The binder covers a mostly helical surface of the mannitol repressor MtlR from Celerinatantimonas, where exposed aliphatic side chains lie among polar and acidic ones. It is a 94-residue minibinder that meets this surface with two helices. All structures here are computed, and effects on binding are judged from those models, not measured.

Target sequence: MAEWIDDSEILEKLNQTRSVRGFMLKALEFIEQSIADLVERVFQKDDYAVKYAVTPLLKSSGPLGDVSVRLKLIFGLGIISKEVYQDIELMASLRDQLNNDPQEYQFSDEVLVNELKKLHTLSDVSRAQLANIIPLEEIAPSNQTIYQAQQEKVIHSIWILSVITLYQSLHPSNSLLKD

Starting binder: GKRENLKLKVYIAVQEKEFEFVKLAVEDNKKDKAKLAKFEFRAKNKIDVAEELIKQVEERVENKEIRDEMLEELREMKEEMKELLKEIQELLKQ

Here is the predicted structure of the unmutated complex.
Amino acid sequence: MAEWIDDSEILEKLNQTRSVRGFMLKALEFIEQSIADLVERVFQKDDYAVKYAVTPLLKSSGPLGDVSVRLKLIFGLGIISKEVYQDIELMASLRDQLNNDPQEYQFSDEVLVNELKKLHTLSDVSRAQLANIIPLEEIAPSNQTIYQAQQEKVIHSIWILSVITLYQSLHPSNSLLKD
Amino acid sequence: GKRENLKLKVYIAVQEKEFEFVKLAVEDNKKDKAKLAKFEFRAKNKIDVAEELIKQVEERVENKEIRDEMLEELREMKEEMKELLKEIQELLKQ
Repeated sequence: MAEWIDDSEILEKLNQTRSVRGFMLKALEFIEQSIADLVERVFQKDDYAVKYAVTPLLKSSGPLGDVSVRLKLIFGLGIISKEVYQDIELMASLRDQLNNDPQEYQFSDEVLVNELKKLHTLSDVSRAQLANIIPLEEIAPSNQTIYQAQQEKVIHSIWILSVITLYQSLHPSNSLLKD
Repeated sequence: GKRENLKLKVYIAVQEKEFEFVKLAVEDNKKDKAKLAKFEFRAKNKIDVAEELIKQVEERVENKEIRDEMLEELREMKEEMKELLKEIQELLKQ
């Protein structure tokens, strides 16, 4: 078993993020480390072929050093499901979009809510909670600032729930993959 | 185990915030019957979510002390939501 980061630590770290950009970067840091750990376990044998031929490929400068390549590898090996692959690709694409856009986004922006709804890891409870959000135009103008701030916290929390579930899918509780 | 407890606590926290939103919305719109009808629907849906969370806590939380604490919070919140729903229904009759 590779190192398993406690779910409360991940929750705490993600909850400390204060922007959509910061959240997406931190969430993908956890996910990308998990991907790297899974790839390393594929090549866990201590022999000459691994040390001489494989390890250089896995270094950051090698052909398998890219997270996108590693993700495709573990998907192609059947280690992760299509749904997990698609959710990670969605988040990576969103991070890249945010990094290339000088605009600051909020969690309540339609583009963020629409991407959240696409996640396979979004639970039925979270989907219902997201649908129950009262549109800002139905709130008196004097309360809209307070309401907007609370909406941000709600959607941020739903993102956190979805990411924790995605992270957990990369670290199953049993040892099904002992090879 | 710990994973389920942690996620359930977040679900409960989200539910609490959403209830406070409905309370604010009703207070601001006591004379707007079109909006109150929408808020009645949303309150019913929030009660439904609270009932589902109660079911999940009963099924998944093994530690009795933690389970009883979560259930107390959810049941109190559900009763407050039902009281708000009755208030909305009375306002709609005026």

## Design 1: positions 18 and 21

The changes are E to Y at position 18 and F to Y at position 21, both in binder helix 1. E18 rests on target Q129, and F21 on target Y147, Q150, Q151 and V154. Predicted binding falls far behind that of the running best, still the starting design. No reliable pose emerges, and neither tyrosine can be blamed individually.

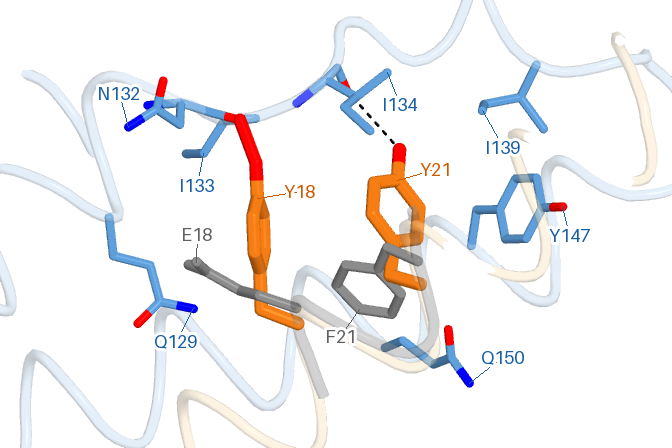
Tyrosines at binder positions 18 and 21 near target Q129, Y147 and Q150, with old side chains gray, new ones orange and target residues blue. The close-ups each come from a single predicted structure, whose polar contacts are dashed; the text counts only contacts that most of the models share.

## Design 2: positions 18 and 53

E to Y at position 18 returns, with L to Y at position 53 in helix 2, where the leucine lies against target V125. Predicted affinity drops sharply relative to the running best. The model cannot place the binder with confidence; a bulky ring may fit poorly at either site.

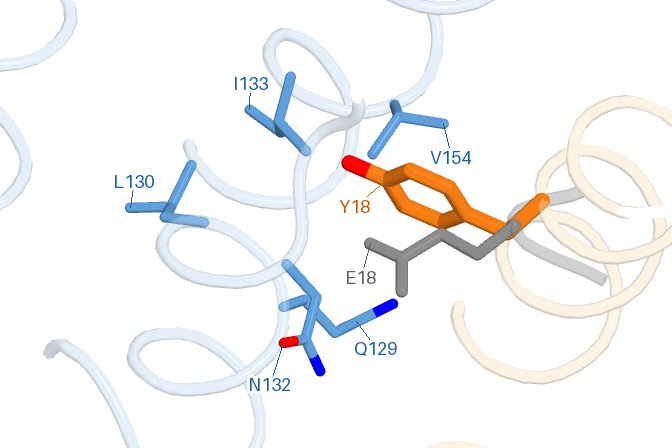
E to Y at position 18, near target Q129, L130 and I133.

## Design 3: position 38

K to R at position 38 replaces a helix 2 lysine that forms a salt bridge with target E138. This form is predicted to perform on a par with the running best and is not kept. R38 retains the bridge while binder R42 loses its own to E138, so the arginines may be competing for one carboxylate.

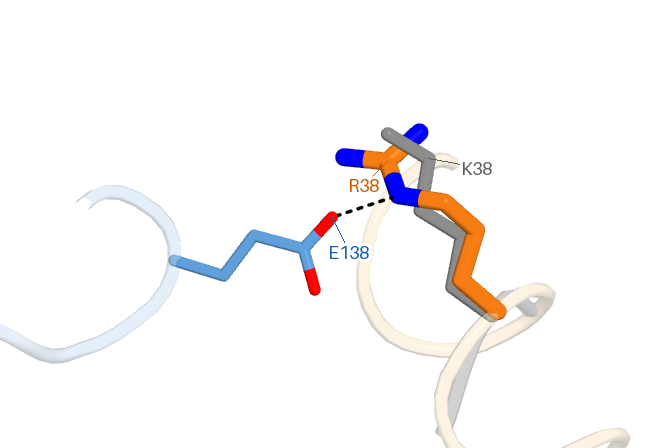
K to R at position 38, beside target E138.

## Design 4: position 53

L to S at position 53, on its own, alters the residue touching target V125. Modelled binding trails the running best by a wide margin, with no dependable pose. Serine is small, polar and a weaker helix former, so it probably gives up both nonpolar contact and support for helix 2.

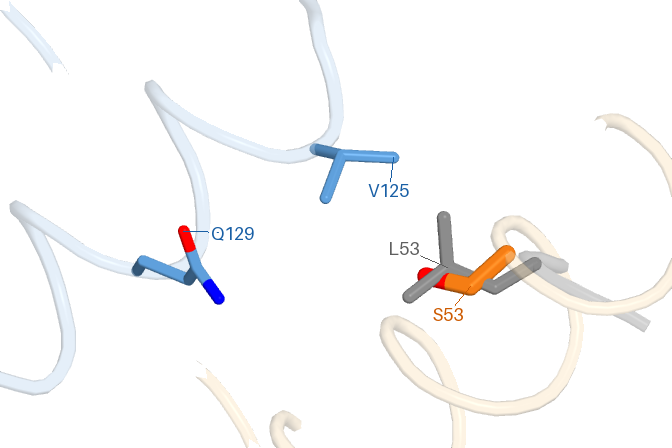
L to S at position 53, near target V125 and Q129.

## Design 5: positions 18 and 56

E to K at position 18 reverses the charge beside target Q129, and Q to A at position 56 trims a helix 2 residue that grazes target V125. Expected affinity is far lower than for the running best. The binder's placement is uncertain, leaving no contacts to tell the two effects apart.

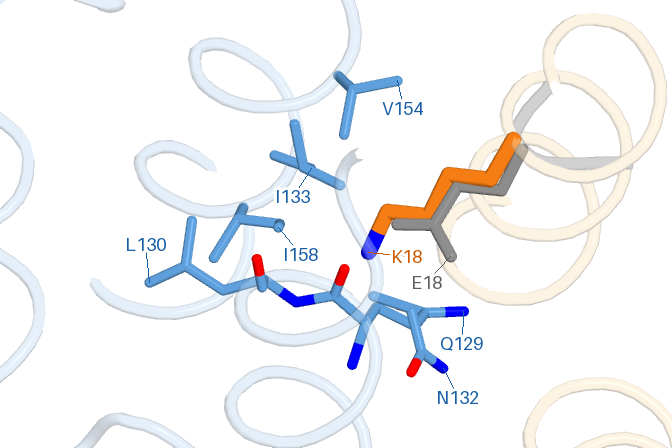
E to K at position 18, laid onto the earlier design's pose near target Q129 and V154.

## Design 6: positions 6 and 49

This design combines L to F at position 6 with V to I at position 49. In helix 1, L6 contacts target D7, S8 and L11; in helix 2, V49 only brushes target V125, A128, Q129 and N132. The pair is predicted to perform worse than the running best.

F6 now meets target L11 and I164, and I49 presses on target A128 and Q129. Hydrogen bonds from binder Q15 to target Q129 and from binder K46 to the target N132 backbone disappear, suggesting that the added bulk disturbs the fit.

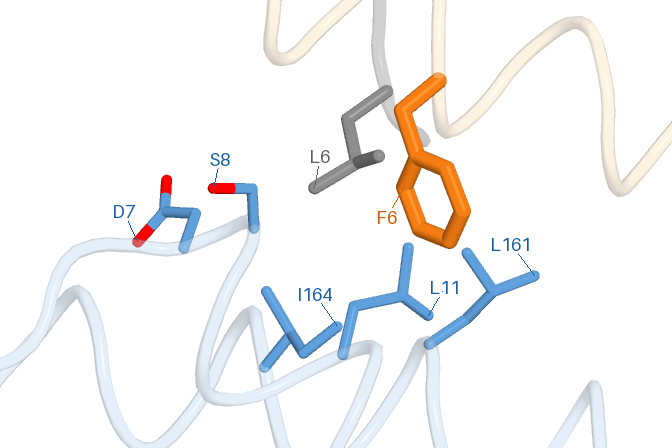
L to F at position 6, near target L11 and I164.

## Design 7: position 15

Q to H at position 15 replaces a helix 1 glutamine hydrogen-bonded to target Q129. Computed binding is much weaker than that of the running best. H15 hardly reaches Q129, and binder Y11 loses contact with target S126. The shorter, stiffer histidine probably cannot reproduce the amide's bonding geometry.

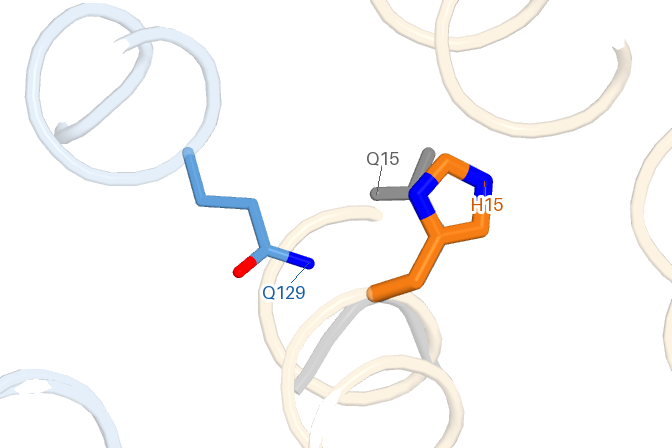
Q to H at position 15, beside target Q129.

## Design 8: positions 3 and 18

R to L at position 3 comes with E to D at position 18. R3, early in helix 1, forms a salt bridge with target D7 and touches target Q168, while E18 rests on target Q129. Predicted affinity decreases greatly relative to the running best.

L3 contacts target D7, L11, I164 and Q168, but D18 nearly loses Q129, and binder Y11 loses its backbone hydrogen bond to that residue. Loosening around Q129 may be the cost, though neither change is tested alone.

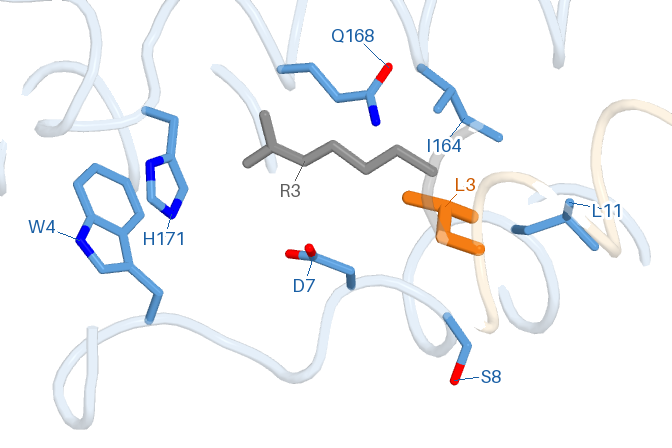
R to L at position 3, near target D7, L11, I164 and Q168.

## Design 9: position 28

D to V at position 28 replaces an aspartate late in helix 1 that touches target A140 and hydrogen-bonds to target N143. This form is expected to perform far worse than the running best, and no convincing pose is found. Valine cannot make that side-chain bond, which may help anchor this end of the helix.

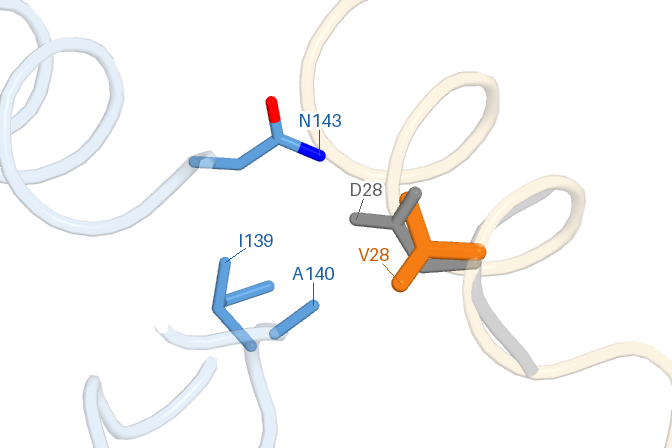
D to V at position 28, laid onto the earlier design's pose near target A140 and N143.

## Design 10: position 42

R to I at position 42 replaces a helix 2 arginine with several target partners: a hydrogen bond to the I133 backbone, packing on I134 and a salt bridge to E138. Predicted binding surpasses that of the running best, and this design takes its place.

I42 settles against target N132, and binder L24 gains contact with target N143. The contacts alone do not explain the gain, since polar bonds are lost. A compact nonpolar side chain may be cheaper to bury here than a flexible charged one.

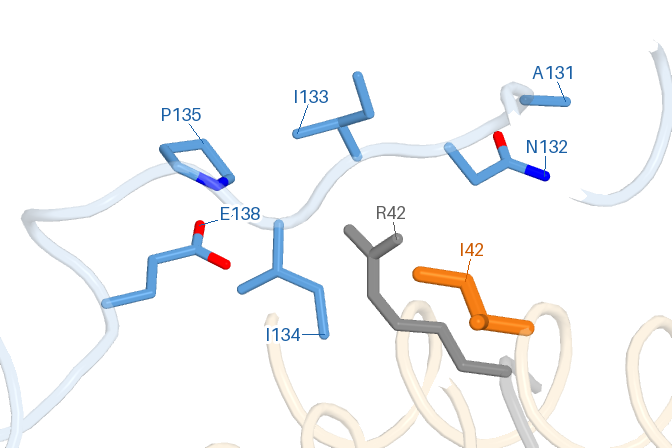
R to I at position 42, near target N132, I133, I134 and E138.

## Design 11: positions 39 and 42

The new running best receives F to N at position 39 and I to K at position 42. In helix 2, F39 covers target I134 and I42 touches target N132. Modelled affinity falls far below that of the running best. K42 bonds to the target A131 backbone and reaches I134, which N39 only skims. Losing nonpolar cover is a plausible cause, but either change could be responsible.

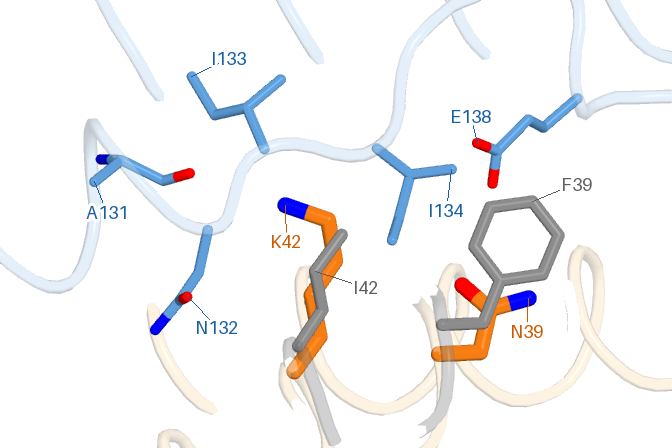
F to N at position 39 and I to K at position 42, near target A131, N132 and I134.

## Design 12: position 21

F to W at position 21 enlarges the ring lying on target Y147, Q150, Q151 and V154. This form is predicted to perform much worse than the running best. W21 keeps those partners, adds target I133 and hydrogen-bonds to Q150, but binder K17 loses its bond to Q150 and binder L24 leaves target N143. The larger ring may wedge its neighbours away.

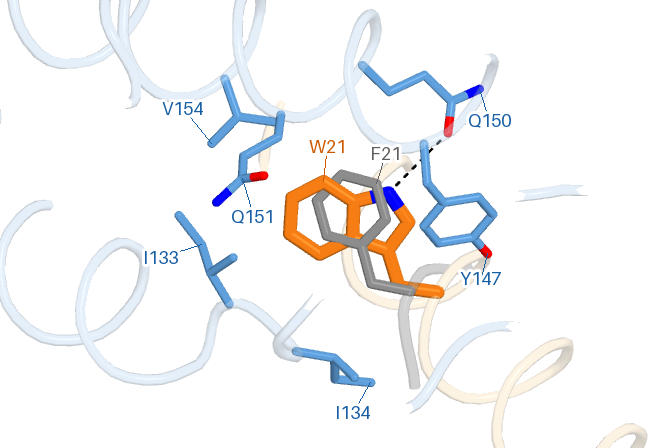
F to W at position 21, among target I133, Y147, Q150, Q151 and V154.

## Design 13: position 35

K to R at position 35 alters a helix 2 residue resting on target E138. Computed binding lags far behind that of the running best. R35 still touches E138, while binder K17 loses its bond to target Q150 and binder L24 its contact with target N143. The local contacts do not account for so large a drop.

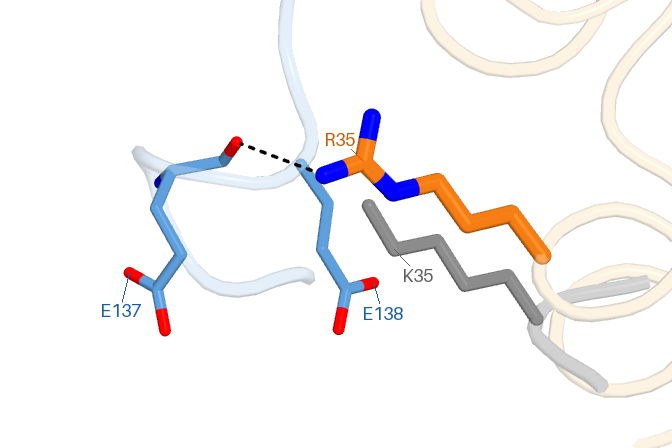
K to R at position 35, beside target E137 and E138.

## Design 14: positions 3 and 22

R to V at position 3 is paired with V to M at position 22, both in helix 1. R3 has its salt bridge to target D7 and contact with target Q168; V22 just grazes target I134. Predicted affinity increases, making this the running best, with I42 retained.

V3 sits on target D7 and S8, and the longer M22 packs against I134. Binder K2, E4 and K7 gain contacts with target S8, Q168 and I164, respectively. Better cover of I134 or a reseated helix tip could explain the gain, but the two changes are not separated.

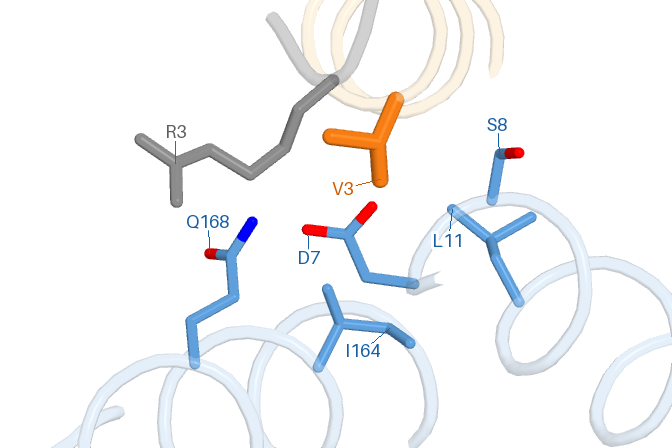
R to V at position 3, near target D7, S8 and Q168.

## Design 15: positions 17 and 18

K to R at position 17 accompanies E to D at position 18. In helix 1, K17 lies along target K153 and V154, and E18 against target Q129. This form is expected to perform worse than the running best. R17 keeps both contacts and adds a hydrogen bond to target Q150, while D18 scarcely meets Q129. As in design 8, aspartate may be too short.

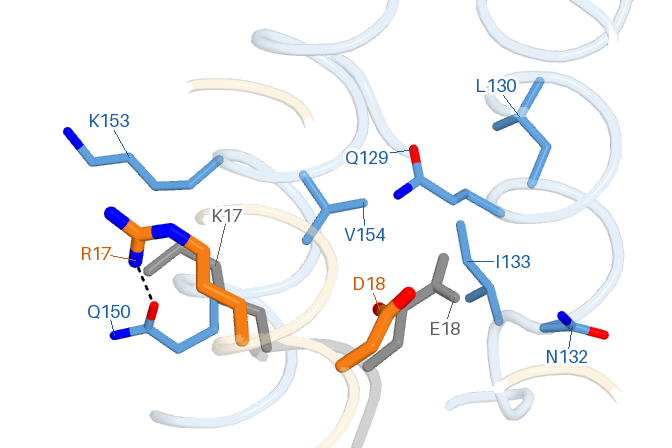
K to R at position 17 and E to D at position 18, near target Q129, Q150, K153 and V154.

## Design 16: positions 10 and 17

The changes are V to I at position 10 and K to I at position 17. In helix 1, V10 contacts target S157 and L161, and K17 target K153 and V154. Predicted binding resembles that of the running best, which stays. Both isoleucines keep those partners and I10 adds target L11, perhaps offsetting the loss of binder E4's bond to target Q168 and binder K35's bridge to target E138.

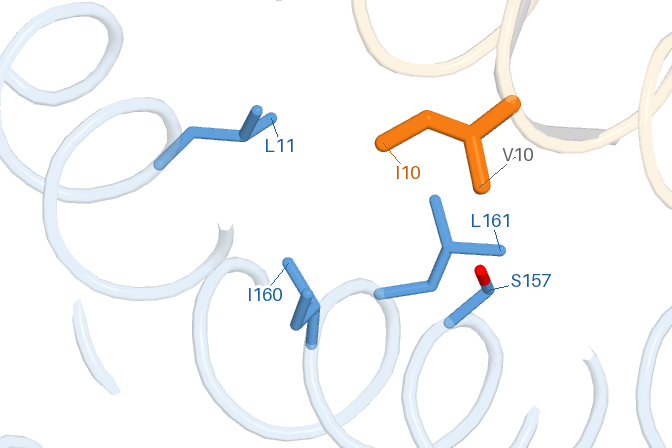
V to I at position 10, near target L11, S157 and L161.

## Design 17: position 46

K to L at position 46 replaces a helix 2 lysine that lies on target N132 and hydrogen-bonds to its backbone. Modelled affinity roughly matches the running best, and the change is not adopted. L46 still packs against N132, suggesting that the hydrogen bond is dispensable.

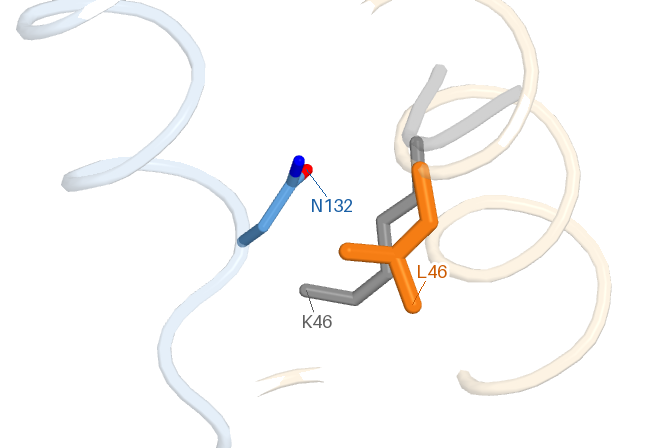
K to L at position 46, beside target N132.

## What the predictions favor

The best overall is design 14, carrying R to V at position 3, V to M at position 22 and R to I at position 42. It is predicted to bind far better than the starting design, with a confidently modelled interface.

Final binder: GKVENLKLKVYIAVQEKEFEFMKLAVEDNKKDKAKLAKFEFIAKNKIDVAEELIKQVEERVENKEIRDEMLEELREMKEEMKELLKEIQELLKQ

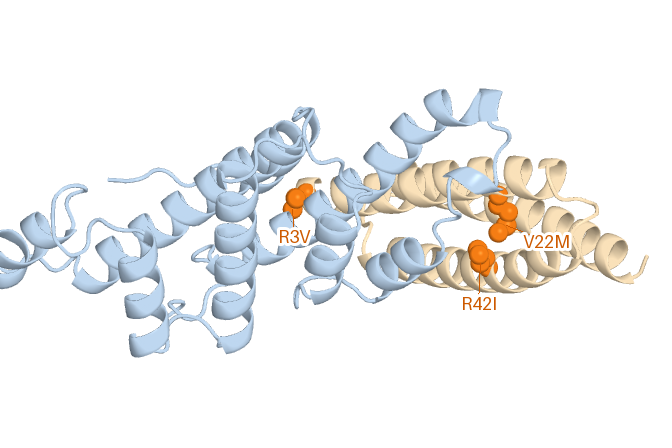
The final complex, with the target pale blue, the binder pale orange and side chains that differ from the start as orange spheres.

The predictions favor nonpolar cover of target N132 and I134 by binder I42, F39 and M22, although only I42 is supported by a single change. Small V3 suits the helix tip, at least alongside M22. Binder V10 and Y11 meet target L161 throughout, with Y11, Q15 and E18 gathered around target Q129. Glutamine is preferred at position 15, and every design that replaces E18 fares worse, though always with a second change.

The models also favor phenylalanine at binder position 21 against target Y147, aspartate at 28 beside target A140, lysine at 35 by target E138 and leucine at 53 on target V125. Positions 10, 17, 38 and 46 appear more tolerant. They argue against larger rings at 21, a nonpolar residue at 28 and a small polar one at 53, and against assuming that an extra contact or salt bridge means tighter predicted binding.